# Nanobody designs against a Thermoproteota nucleotidyltransferase domain-containing protein

Target sequence: MRYYRLDWREREALMEKLRDRVSADGGIVFAYVHGGFLRREFFRDVDVAVWIRDEGEAFQYAVDFSVRLEEELGLPVDVQVLNEAPLPFKFHVFTGGRLIFSRDEELRLRILEGAVKEYLDFKFLTSLIARLA

Starting nanobody (VHH) sequence: QVQLVESGGGVVQAGGSLRLSCAASGSTDNILVMAWYRQAPGNVRRLVAAIRTSSNKTNYEDSVRGRFTISRDNAENTVSLQMNSLKPEDTAIYYCNVLQLSSRTGSLEPSWGQGTQVTVSS

Modelled complex:
């Protein structure tokens, strides 16, 4: 398993290149970077979470776009589609990620607020289950 | 950055009432959730009640439902917790919490108060 190490300038340059490439794709509404790339000295890949216009293209973004970004950036990129992602993943992205691009801020805020509502509902439900055990 | 100051804690007999208050100051834009957590000795901090600022919809832990009421004052960026029919098991440090959307990162960031002690005696 290969790990990568980039200093802060290299990471910022890579993020700018990523932003340029992601924003050029009209099917992407907004994107976050998240995971070890943001926080760790050594990381395995760059995690990119995207919200796409047409969820029917989710496989193309998760697989084909990942491969093309890896070719362009010279290191592994893992693209995840947020549209139908599990709630814990969405909330992880919205609390620990960094927004790199958005073309529709009103939609992004609605989705983010929806994830917060679902998270609170889930958290109180799991607390109830633990109490009943 | 937002600063949170809790008040209203104290010692009360079982069956009594207390009202906690938390004032948010500083950079208070884009607060999405205001909440109360509590931590009993030897336990993890647990969510007690939350209110969403866009809708004023509320959520409660089952053990406090019907006894506690969370509310907010939009004009003062204050969240309160009215605690009625208090029981010894409600004894804990109560913490004010907000989730705020950061314009810098585009992500939600939590802020916490210092906590206020609530002690319910038999």
């Amino acid at each position: 398993m290969r790990y990568y190490r980039l200093d802060w300038r290299e990471r910022e340059a890579l993020m700018e290149k990523l932003r340029d490439r992601v924003s050029a794709d009209g099917g992407i509404v907004f994107a976050y970077v998240h995971g070890g790339f943001l926080r760790r000295e050594f990381f395995r890949d760059v995690d990119v979470a995207v919200w796409i216009r047409d969820e029917g293209e989710a496989f193309q973004y998760a697989v084909d776009f990942s491969v093309r970004l890896e070719e362009e950036l010279g290191l592994p990129v893992d693209v995840q589609v947020l549209n139908e992602a599990p709630l814990p993943f969405k909330f992880h992205v919205f609390t620990g990620g960094r927004l790199i691009f958005s073309r529709d801020e009103e939609l992004r805020l609605r989705i983010l607020e929806g994830a917060v509502k679902e998270y609170l509902d889930f958290k109180f439900l799991t607390s109830l289950i633990a109490r009943l055990a | 950055q937002v600063q949170l100051v809790e008040s209203g804690g104290g010692v009360v007999q079982a069956g009594g009432s207390l009202r906690l208050s938390c004032a948010a100051s500083g950079s208070t834009d884009n607060i999405l959730v205001m909440a109360w957590y509590r931590q009993a000795p030897g336990n993890v901090r647990r969510l007690v009640a939350a209110i969403r600022t866009s809708s004023n919809k509320t959520n409660y832990e089952d053990s406090v439902r019907g006894r506690f009421t969370i509310s907010r004052d939009n004009a003062e960026n204050t969240v309160s917790l009215q605690m009625n029919s208090l029981k010894p098991e409600d004894t804990a440090i109560y913490y004010c919490n907000v989730l705020q959307l950061s314009s810098r990162t585009g992500s939600l960031e939590p802020s916490w108060g210092q906590g206020t002690q609530v002690t319910v005696s038999s």

The site on this nucleotidyltransferase domain-containing protein is mostly helical. One target helix presents Leu112, Glu113, Val116, Lys117, Leu120, Asp121 and Phe124. Nearby, Phe94 and Thr95 lead through Gly97 into a strand containing Leu99. In the starting design, the nanobody's CDR1, CDR2 and framework lie along the helix, while CDR3 hydrogen-bonds to the target backbone between Phe94 and Leu99.

All structures and binding effects here are computed, not measured. Residues are numbered sequentially along each chain, with no antibody numbering scheme. Each design is made from and compared with the parent sequence, meaning the best one so far.

## 1. R52Y

Arg52 in the binder's CDR2 lies against target Lys117 and Leu120. Predicted affinity for the target improves after R52Y, and this design becomes the parent sequence.

Tyr52 keeps both contacts. Binder Leu32, Leu47 and Leu108 also reach target Glu113, Leu120 and Val116, respectively, although Leu108 leaves Thr95. The ring probably suits the spot because it covers nonpolar surface without placing a positive charge beside Lys117.

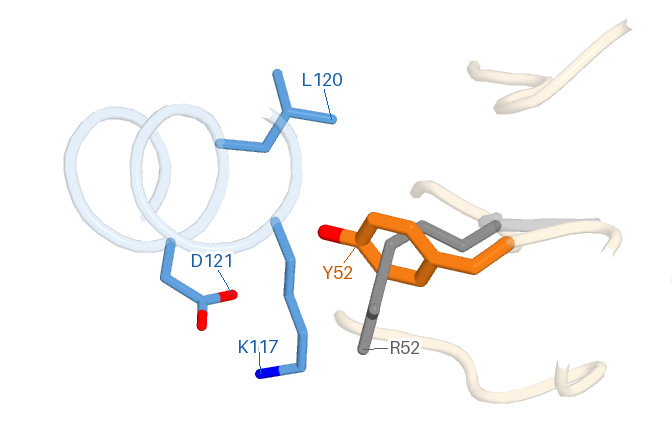
R52Y near target Lys117, Leu120 and Asp121, with the old side chain in gray, the new one in orange and target residues in blue. In every panel, a dashed line is a polar contact in that particular model; the text counts only contacts that most of the models share.

## 2. P110I

Pro110 in CDR3 has no consistent contact with the target. With P110I in place, the target is predicted to be engaged far worse than by the parent sequence.

Ile110 reaches target Phe91, Val116 and Leu120, but the nanobody shifts, pulling its Val33 off Leu120 and its Ala50 off Phe124. Proline may hold the loop in a useful shape, which the added hydrophobic contacts do not make up for.

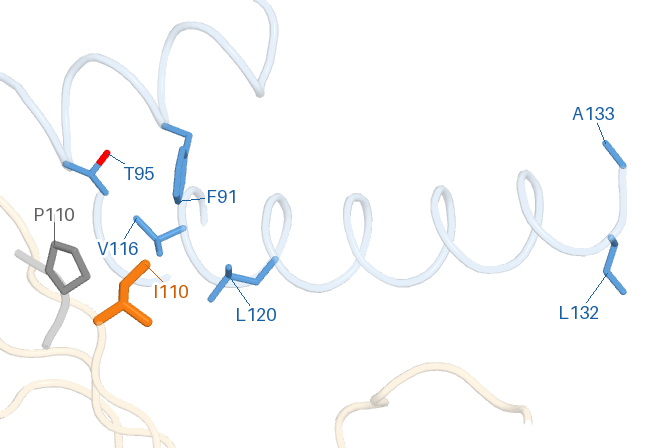
P110I with target Phe91, Thr95, Val116 and Leu120 among the surrounding residues.

## 3. L101I and G106Y

Both substitutions are in CDR3. Leu101 grazes target Arg108, Leu109 and Leu112, while the Gly106 backbone hydrogen-bonds to target Tyr32 and Arg108. In the presence of L101I and G106Y, modelled binding appears greatly diminished.

Ile101 remains at the fringe. Tyr106 rests on target Leu99 and keeps the bond to Tyr32 but loses the one to Arg108. A bulky residue may strain a backbone shape suited to glycine, though this design does not separate the two substitutions.

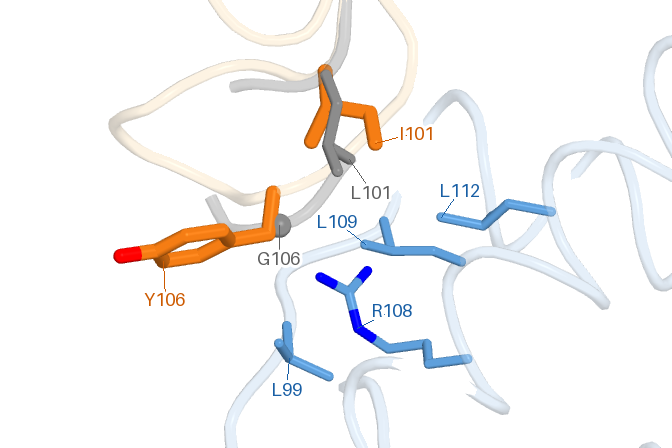
G106Y and L101I beside target Leu99, Arg108, Leu109 and Leu112.

## 4. Y52D

The binder's Tyr52 covers parts of target Lys117 and Leu120. Per the model, Y52D lowers affinity sharply.

Asp52 forms a salt bridge with Lys117, and binder Lys57 and Asp62 pair with target Asp121 and Arg131. However, both position 52 and binder Leu47 lose Leu120. Exposed salt bridges compete with water, so they are probably a poor exchange for this hydrophobic packing.

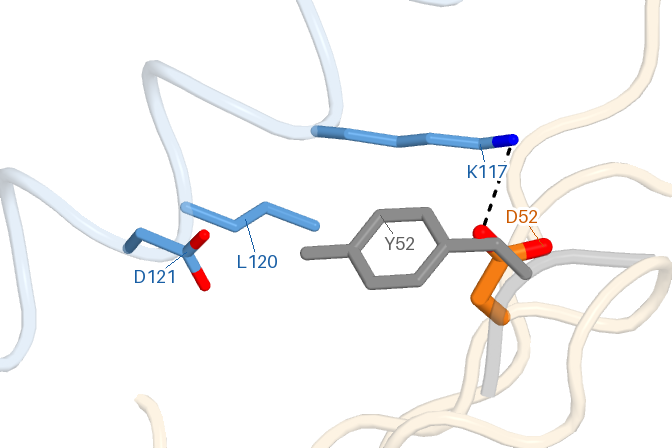
Y52D next to target Lys117, Leu120 and Asp121.

## 5. S107N

Ser107 in CDR3 sits against target Thr95 and hydrogen-bonds to the backbone of Gly97. The S107N variant performs far worse than the parent sequence in the prediction.

No reliable binding arrangement emerges, so its contacts cannot be read. Asparagine can also donate hydrogen bonds, but it may be too large to fit so close to the target backbone.

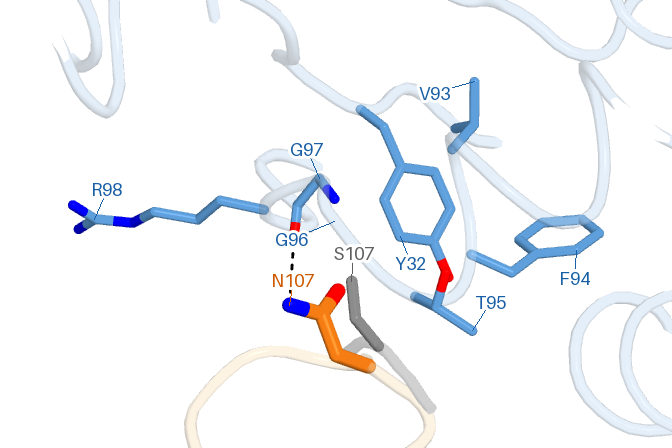
S107N beside target Tyr32 and the stretch from Val93 to Arg98.

## 6. Y52H

This substitution exchanges the binder's Tyr52, which touches target Lys117 and Leu120, for a smaller ring. Computed affinity is reduced after Y52H.

His52 retains Lys117, and binder Lys57 gains a salt bridge to target Asp121. As with aspartate, though, position 52 and binder Leu47 both lose Leu120. Histidine seems too short or too polar to stand in for tyrosine.

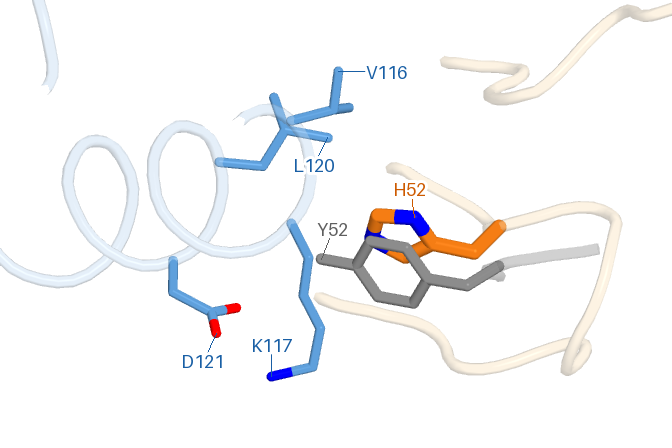
Y52H with target Val116, Lys117, Leu120 and Asp121.

## 7. A50G and Y52G

In the parent's CDR2, Ala50 touches target Phe124, and Tyr52 meets Lys117 and Leu120. With A50G and Y52G in place, predicted engagement is much poorer.

Neither glycine keeps a lasting contact. Removing the side chains likely leaves the helix poorly covered and loosens CDR2, but the share due to each substitution is unknown.

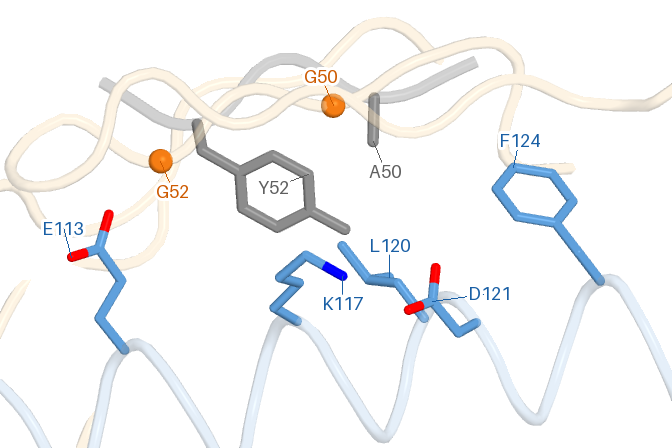
Y52G and A50G facing target Glu113, Lys117, Leu120, Asp121 and Phe124.

## 8. L101H

The binder's Leu101 makes only glancing contact with target Arg108, Leu109 and Leu112. In the presence of L101H, computed binding appears essentially unaffected, and the parent sequence is retained.

His101 hydrogen-bonds to Arg108 and leans on Leu109. The position is probably exposed enough that a polar contact is worth about as much as a loose hydrophobic one.

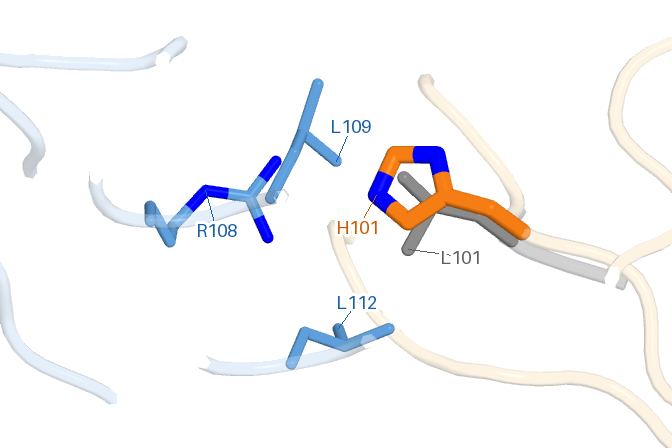
L101H near target Arg108, Leu109 and Leu112.

## 9. S54T and G106N

Ser54 in CDR2 hydrogen-bonds to target Glu113, and the Gly106 backbone in CDR3 bonds to target Tyr32 and Arg108. Per the model, S54T with G106N lowers affinity by a wide margin.

The nanobody cannot be placed with confidence. Threonine preserves the hydroxyl, whereas asparagine adds a side chain where there was none. This makes G106N the likelier cause, although S54T is not cleared.

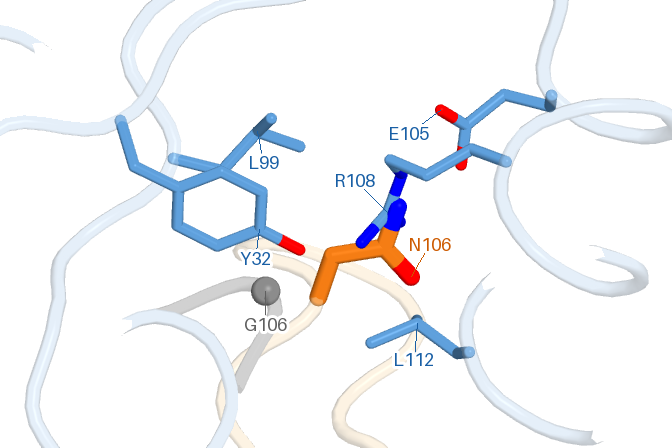
G106N laid onto the earlier design's pose, with target Tyr32, Leu99, Glu105, Arg108 and Leu112.

## 10. S107Y and L108N

Binder Ser107 contacts target Thr95 and Gly97. Its neighbor Leu108 makes a backbone-to-backbone hydrogen bond with target Phe94 and rests against Val116. The variant with S107Y and L108N is predicted to perform far worse than the parent sequence.

The model finds no dependable placement. Tyrosine could crowd the target backbone, and asparagine puts a polar group on a hydrophobic patch. Either might be enough.

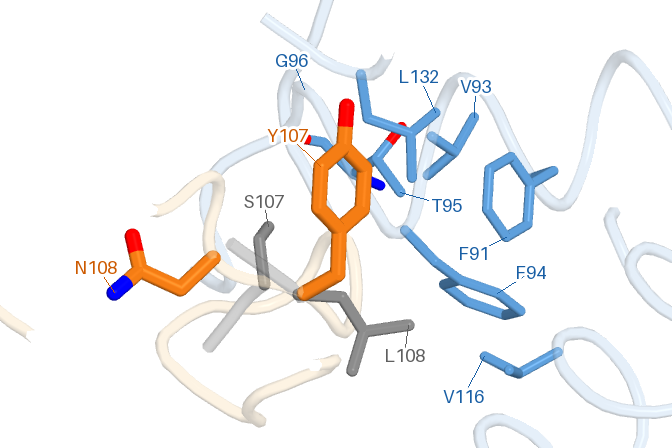
S107Y and L108N laid onto the earlier design's pose, near target Phe91, Phe94, Thr95 and Val116.

## 11. S107Y

Here only the binder's Ser107 changes, giving up the hydroxyl that sits by target Thr95 and Gly97. Predicted affinity is greatly reduced after S107Y.

The arrangement of the complex is again uncertain. Tyrosine alone therefore suffices for a loss like that in design 10, and the effect of L108N remains unknown. Together with S107N, this suggests that position 107 has little spare room.

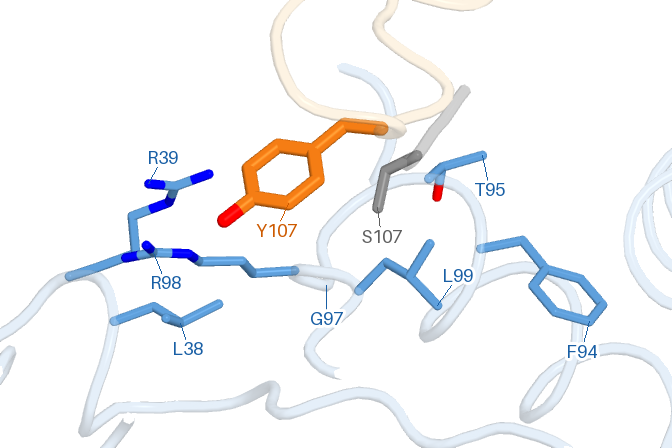
S107Y with target Phe94, Thr95, Gly97, Arg98 and Leu99 among the residues drawn.

## 12. L32A and G106D

Leu32 in CDR1 touches target Glu113, while the binder's Gly106 bonds through its backbone to target Tyr32 and Arg108. With L32A and G106D in place, the target is expected to be engaged far worse than by the parent sequence.

No trustworthy complex is obtained. Aspartate might in principle pair with Arg108, but there is no sign of a benefit. Disturbance of CDR3 and the shortened side chain in CDR1 could both contribute.

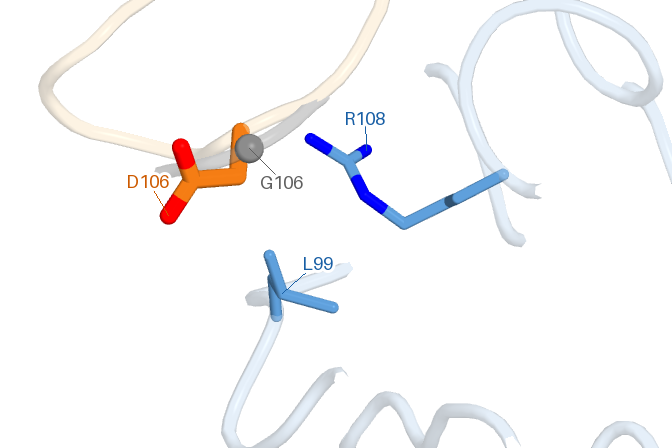
G106D beside target Leu99 and Arg108.

## 13. L101E and S107G

Binder Leu101 brushes target Arg108, Leu109 and Leu112, and Ser107 contacts target Thr95 and Gly97. In the presence of L101E and S107G, modelled binding appears about the same, so neither is carried forward.

Glu101 lies against the same residues and forms a salt bridge with Arg108, but also approaches the like-charged target Glu105. Gly107 loses the serine's contacts and only skims target Tyr32 and Phe94. Small size may matter more than the hydroxyl at 107, although gains at 101 or new CDR1 contacts could be masking a loss.

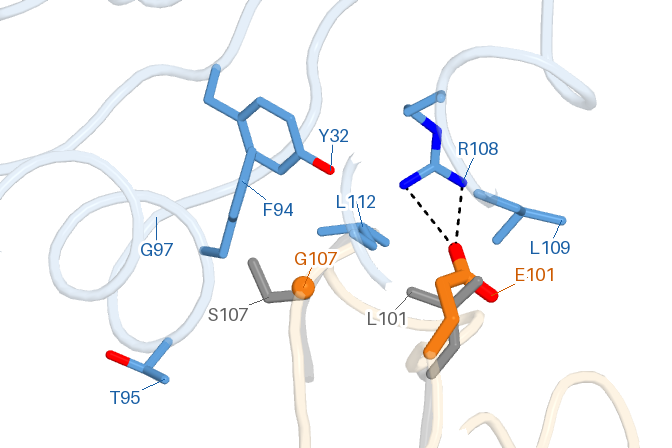
L101E and S107G with target Tyr32, Phe94, Thr95, Gly97, Arg108, Leu109 and Leu112.

## 14. S55D

Ser55 in CDR2 makes no regular contact with the target. Per the model, S55D boosts affinity, and this design becomes the parent sequence.

Asp55 forms a salt bridge with target Lys117, and binder Asp62 gains one with Arg131. Unlike Y52D, this substitution brings a negative charge to Lys117 without sacrificing any packing, which probably explains the difference.

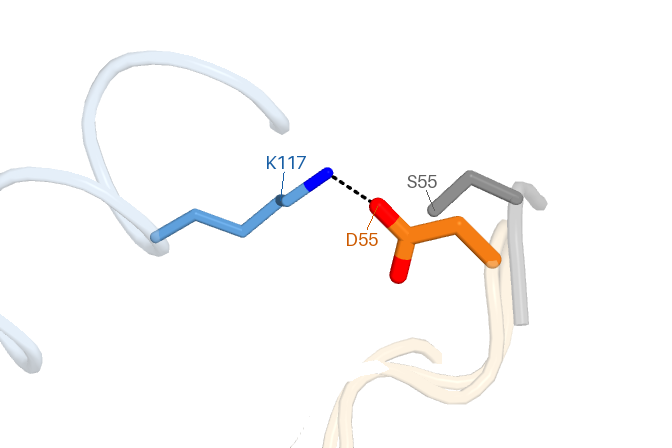
S55D next to target Lys117.

## 15. N59F

Asn59 in CDR2 hydrogen-bonds to target Asp121 and lies against Phe124. The N59F variant performs worse than the parent sequence in the computation.

Phe59 spreads over Lys117, Leu120, Asp121 and Phe124 but cannot make the hydrogen bond. Binder Tyr52 also loses a bond to Asp121, and Ala50 loses Phe124. Covering the carboxylate while removing its polar partners probably costs more than the ring gains.

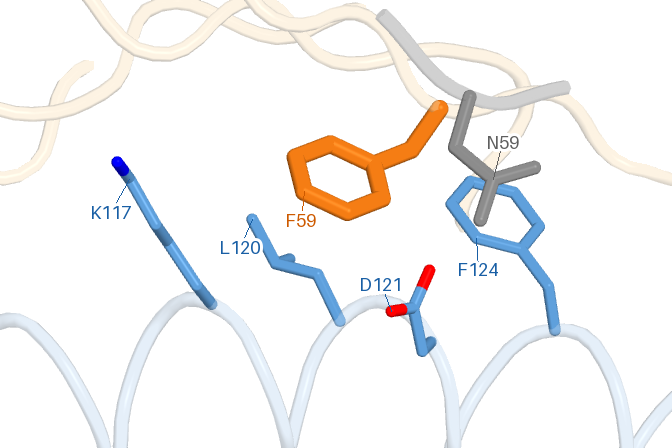
N59F with target Lys117, Leu120, Asp121 and Phe124.

## 16. G106L

This design changes only the binder's Gly106, whose backbone bonds to target Tyr32 and Arg108. Computed affinity is reduced after G106L.

Leu106 keeps those bonds and adds contact with target Leu99, so the contacts do not explain the decline. Glycine can adopt backbone angles that are costly for other residues, and such a need would fit the poorer predictions for every design that replaces it.

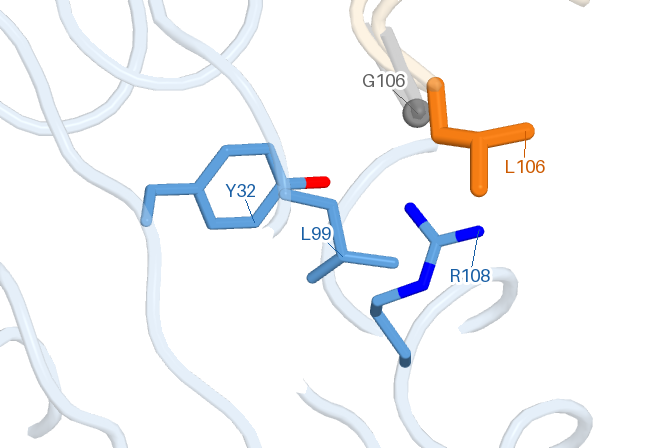
G106L near target Tyr32, Leu99 and Arg108.

## 17. L108I

The binder's Leu108 bonds to the backbone of target Phe94 and nestles against Leu112 and Val116. With L108I in place, the target is predicted to be engaged about as well as by the parent sequence, which is kept.

Ile108 preserves these interactions and adds packing against Phe94 and Thr95, while binder Ser107 loses Thr95 and Asp62 loses its salt bridge. The patch seems to accept either aliphatic shape.

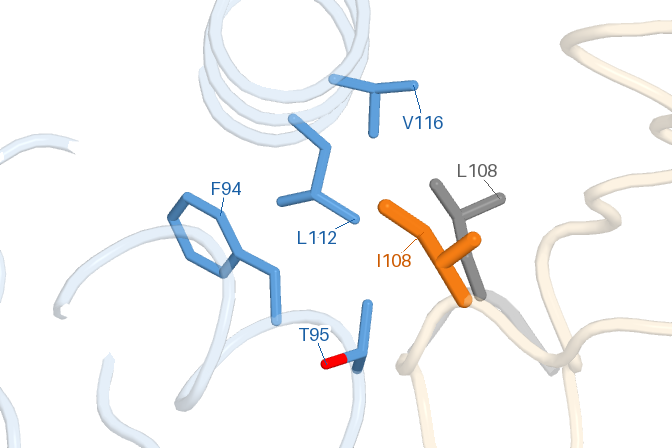
L108I among target Phe94, Thr95, Leu112 and Val116.

## 18. V33F and A35M

In CDR1, Val33 touches target Leu120, and Ala35 has no persistent contact. In the presence of V33F and A35M, predicted binding appears enhanced, and both substitutions are kept.

Phe33 extends across target Glu113, Val116, Lys117 and Leu120. Met35 also reaches Leu120, while binder Tyr52 gives it up. The larger side chains probably fill space over the helix and take over that part of the tyrosine's role. Neither is tested alone, so the credit belongs to the pair.

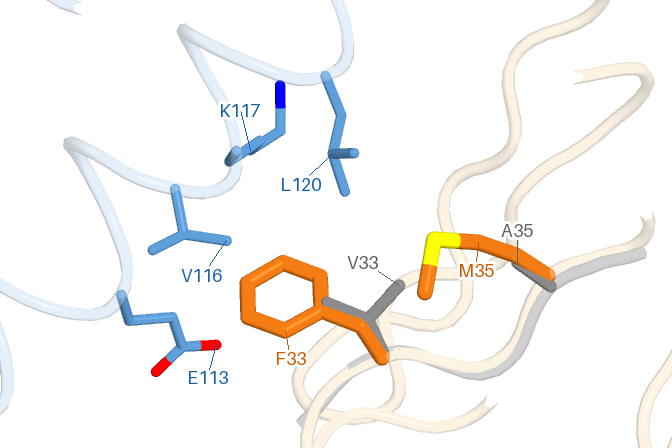
V33F and A35M facing target Glu113, Val116, Lys117 and Leu120.

## The resulting nanobody

Design 18 is the best overall, carrying V33F, A35M, R52Y and S55D. It is predicted to bind far better than the starting design, and its interface is modelled with confidence.

Final sequence: QVQLVESGGGVVQAGGSLRLSCAASGSTDNILFMMWYRQAPGNVRRLVAAIYTSDNKTNYEDSVRGRFTISRDNAENTVSLQMNSLKPEDTAIYYCNVLQLSSRTGSLEPSWGQGTQVTVSS

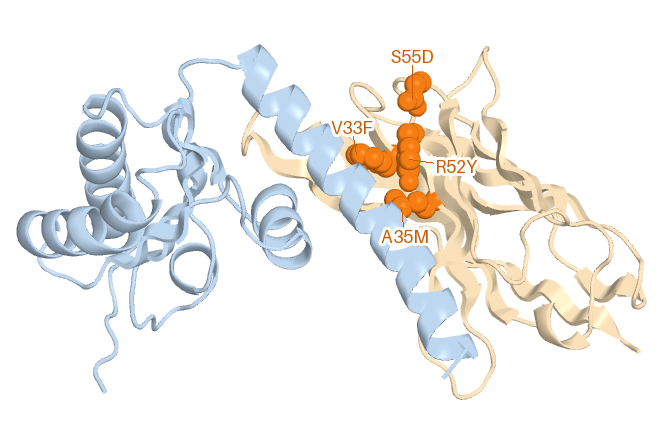
The whole final complex, with the target in pale blue, the binder in pale orange and side chains that differ from the start as orange spheres.

## What this target wants from a binder

The predictions favor hydrophobic cover over target Val116 and Leu120, supplied by binder Phe33 and Met35 together and by leucine or isoleucine at 108. Binder Leu47 and Ala50 extend that cover to Phe124. At 52, tyrosine is preferred to arginine, histidine or aspartate.

Beside this patch, the predictions favor polar partners for the target's charges. Binder Tyr52 and Asn59 hydrogen-bond to Asp121, and Ser54 to Glu113. Aspartate at 55 is favored near Lys117, although its salt bridge is not among the final model's contacts.

In CDR3, binder residues 105 to 108 form hydrogen bonds with target Tyr32, Phe94, Gly97, Leu99 and Arg108, largely through backbone atoms. The predictions favor glycine at 106, a small residue at 107 and proline at 110, while 101 appears tolerant. They disfavor added bulk at 106 or 107, a nonpolar ring at 59, and salt bridges gained at the expense of packing against Leu120.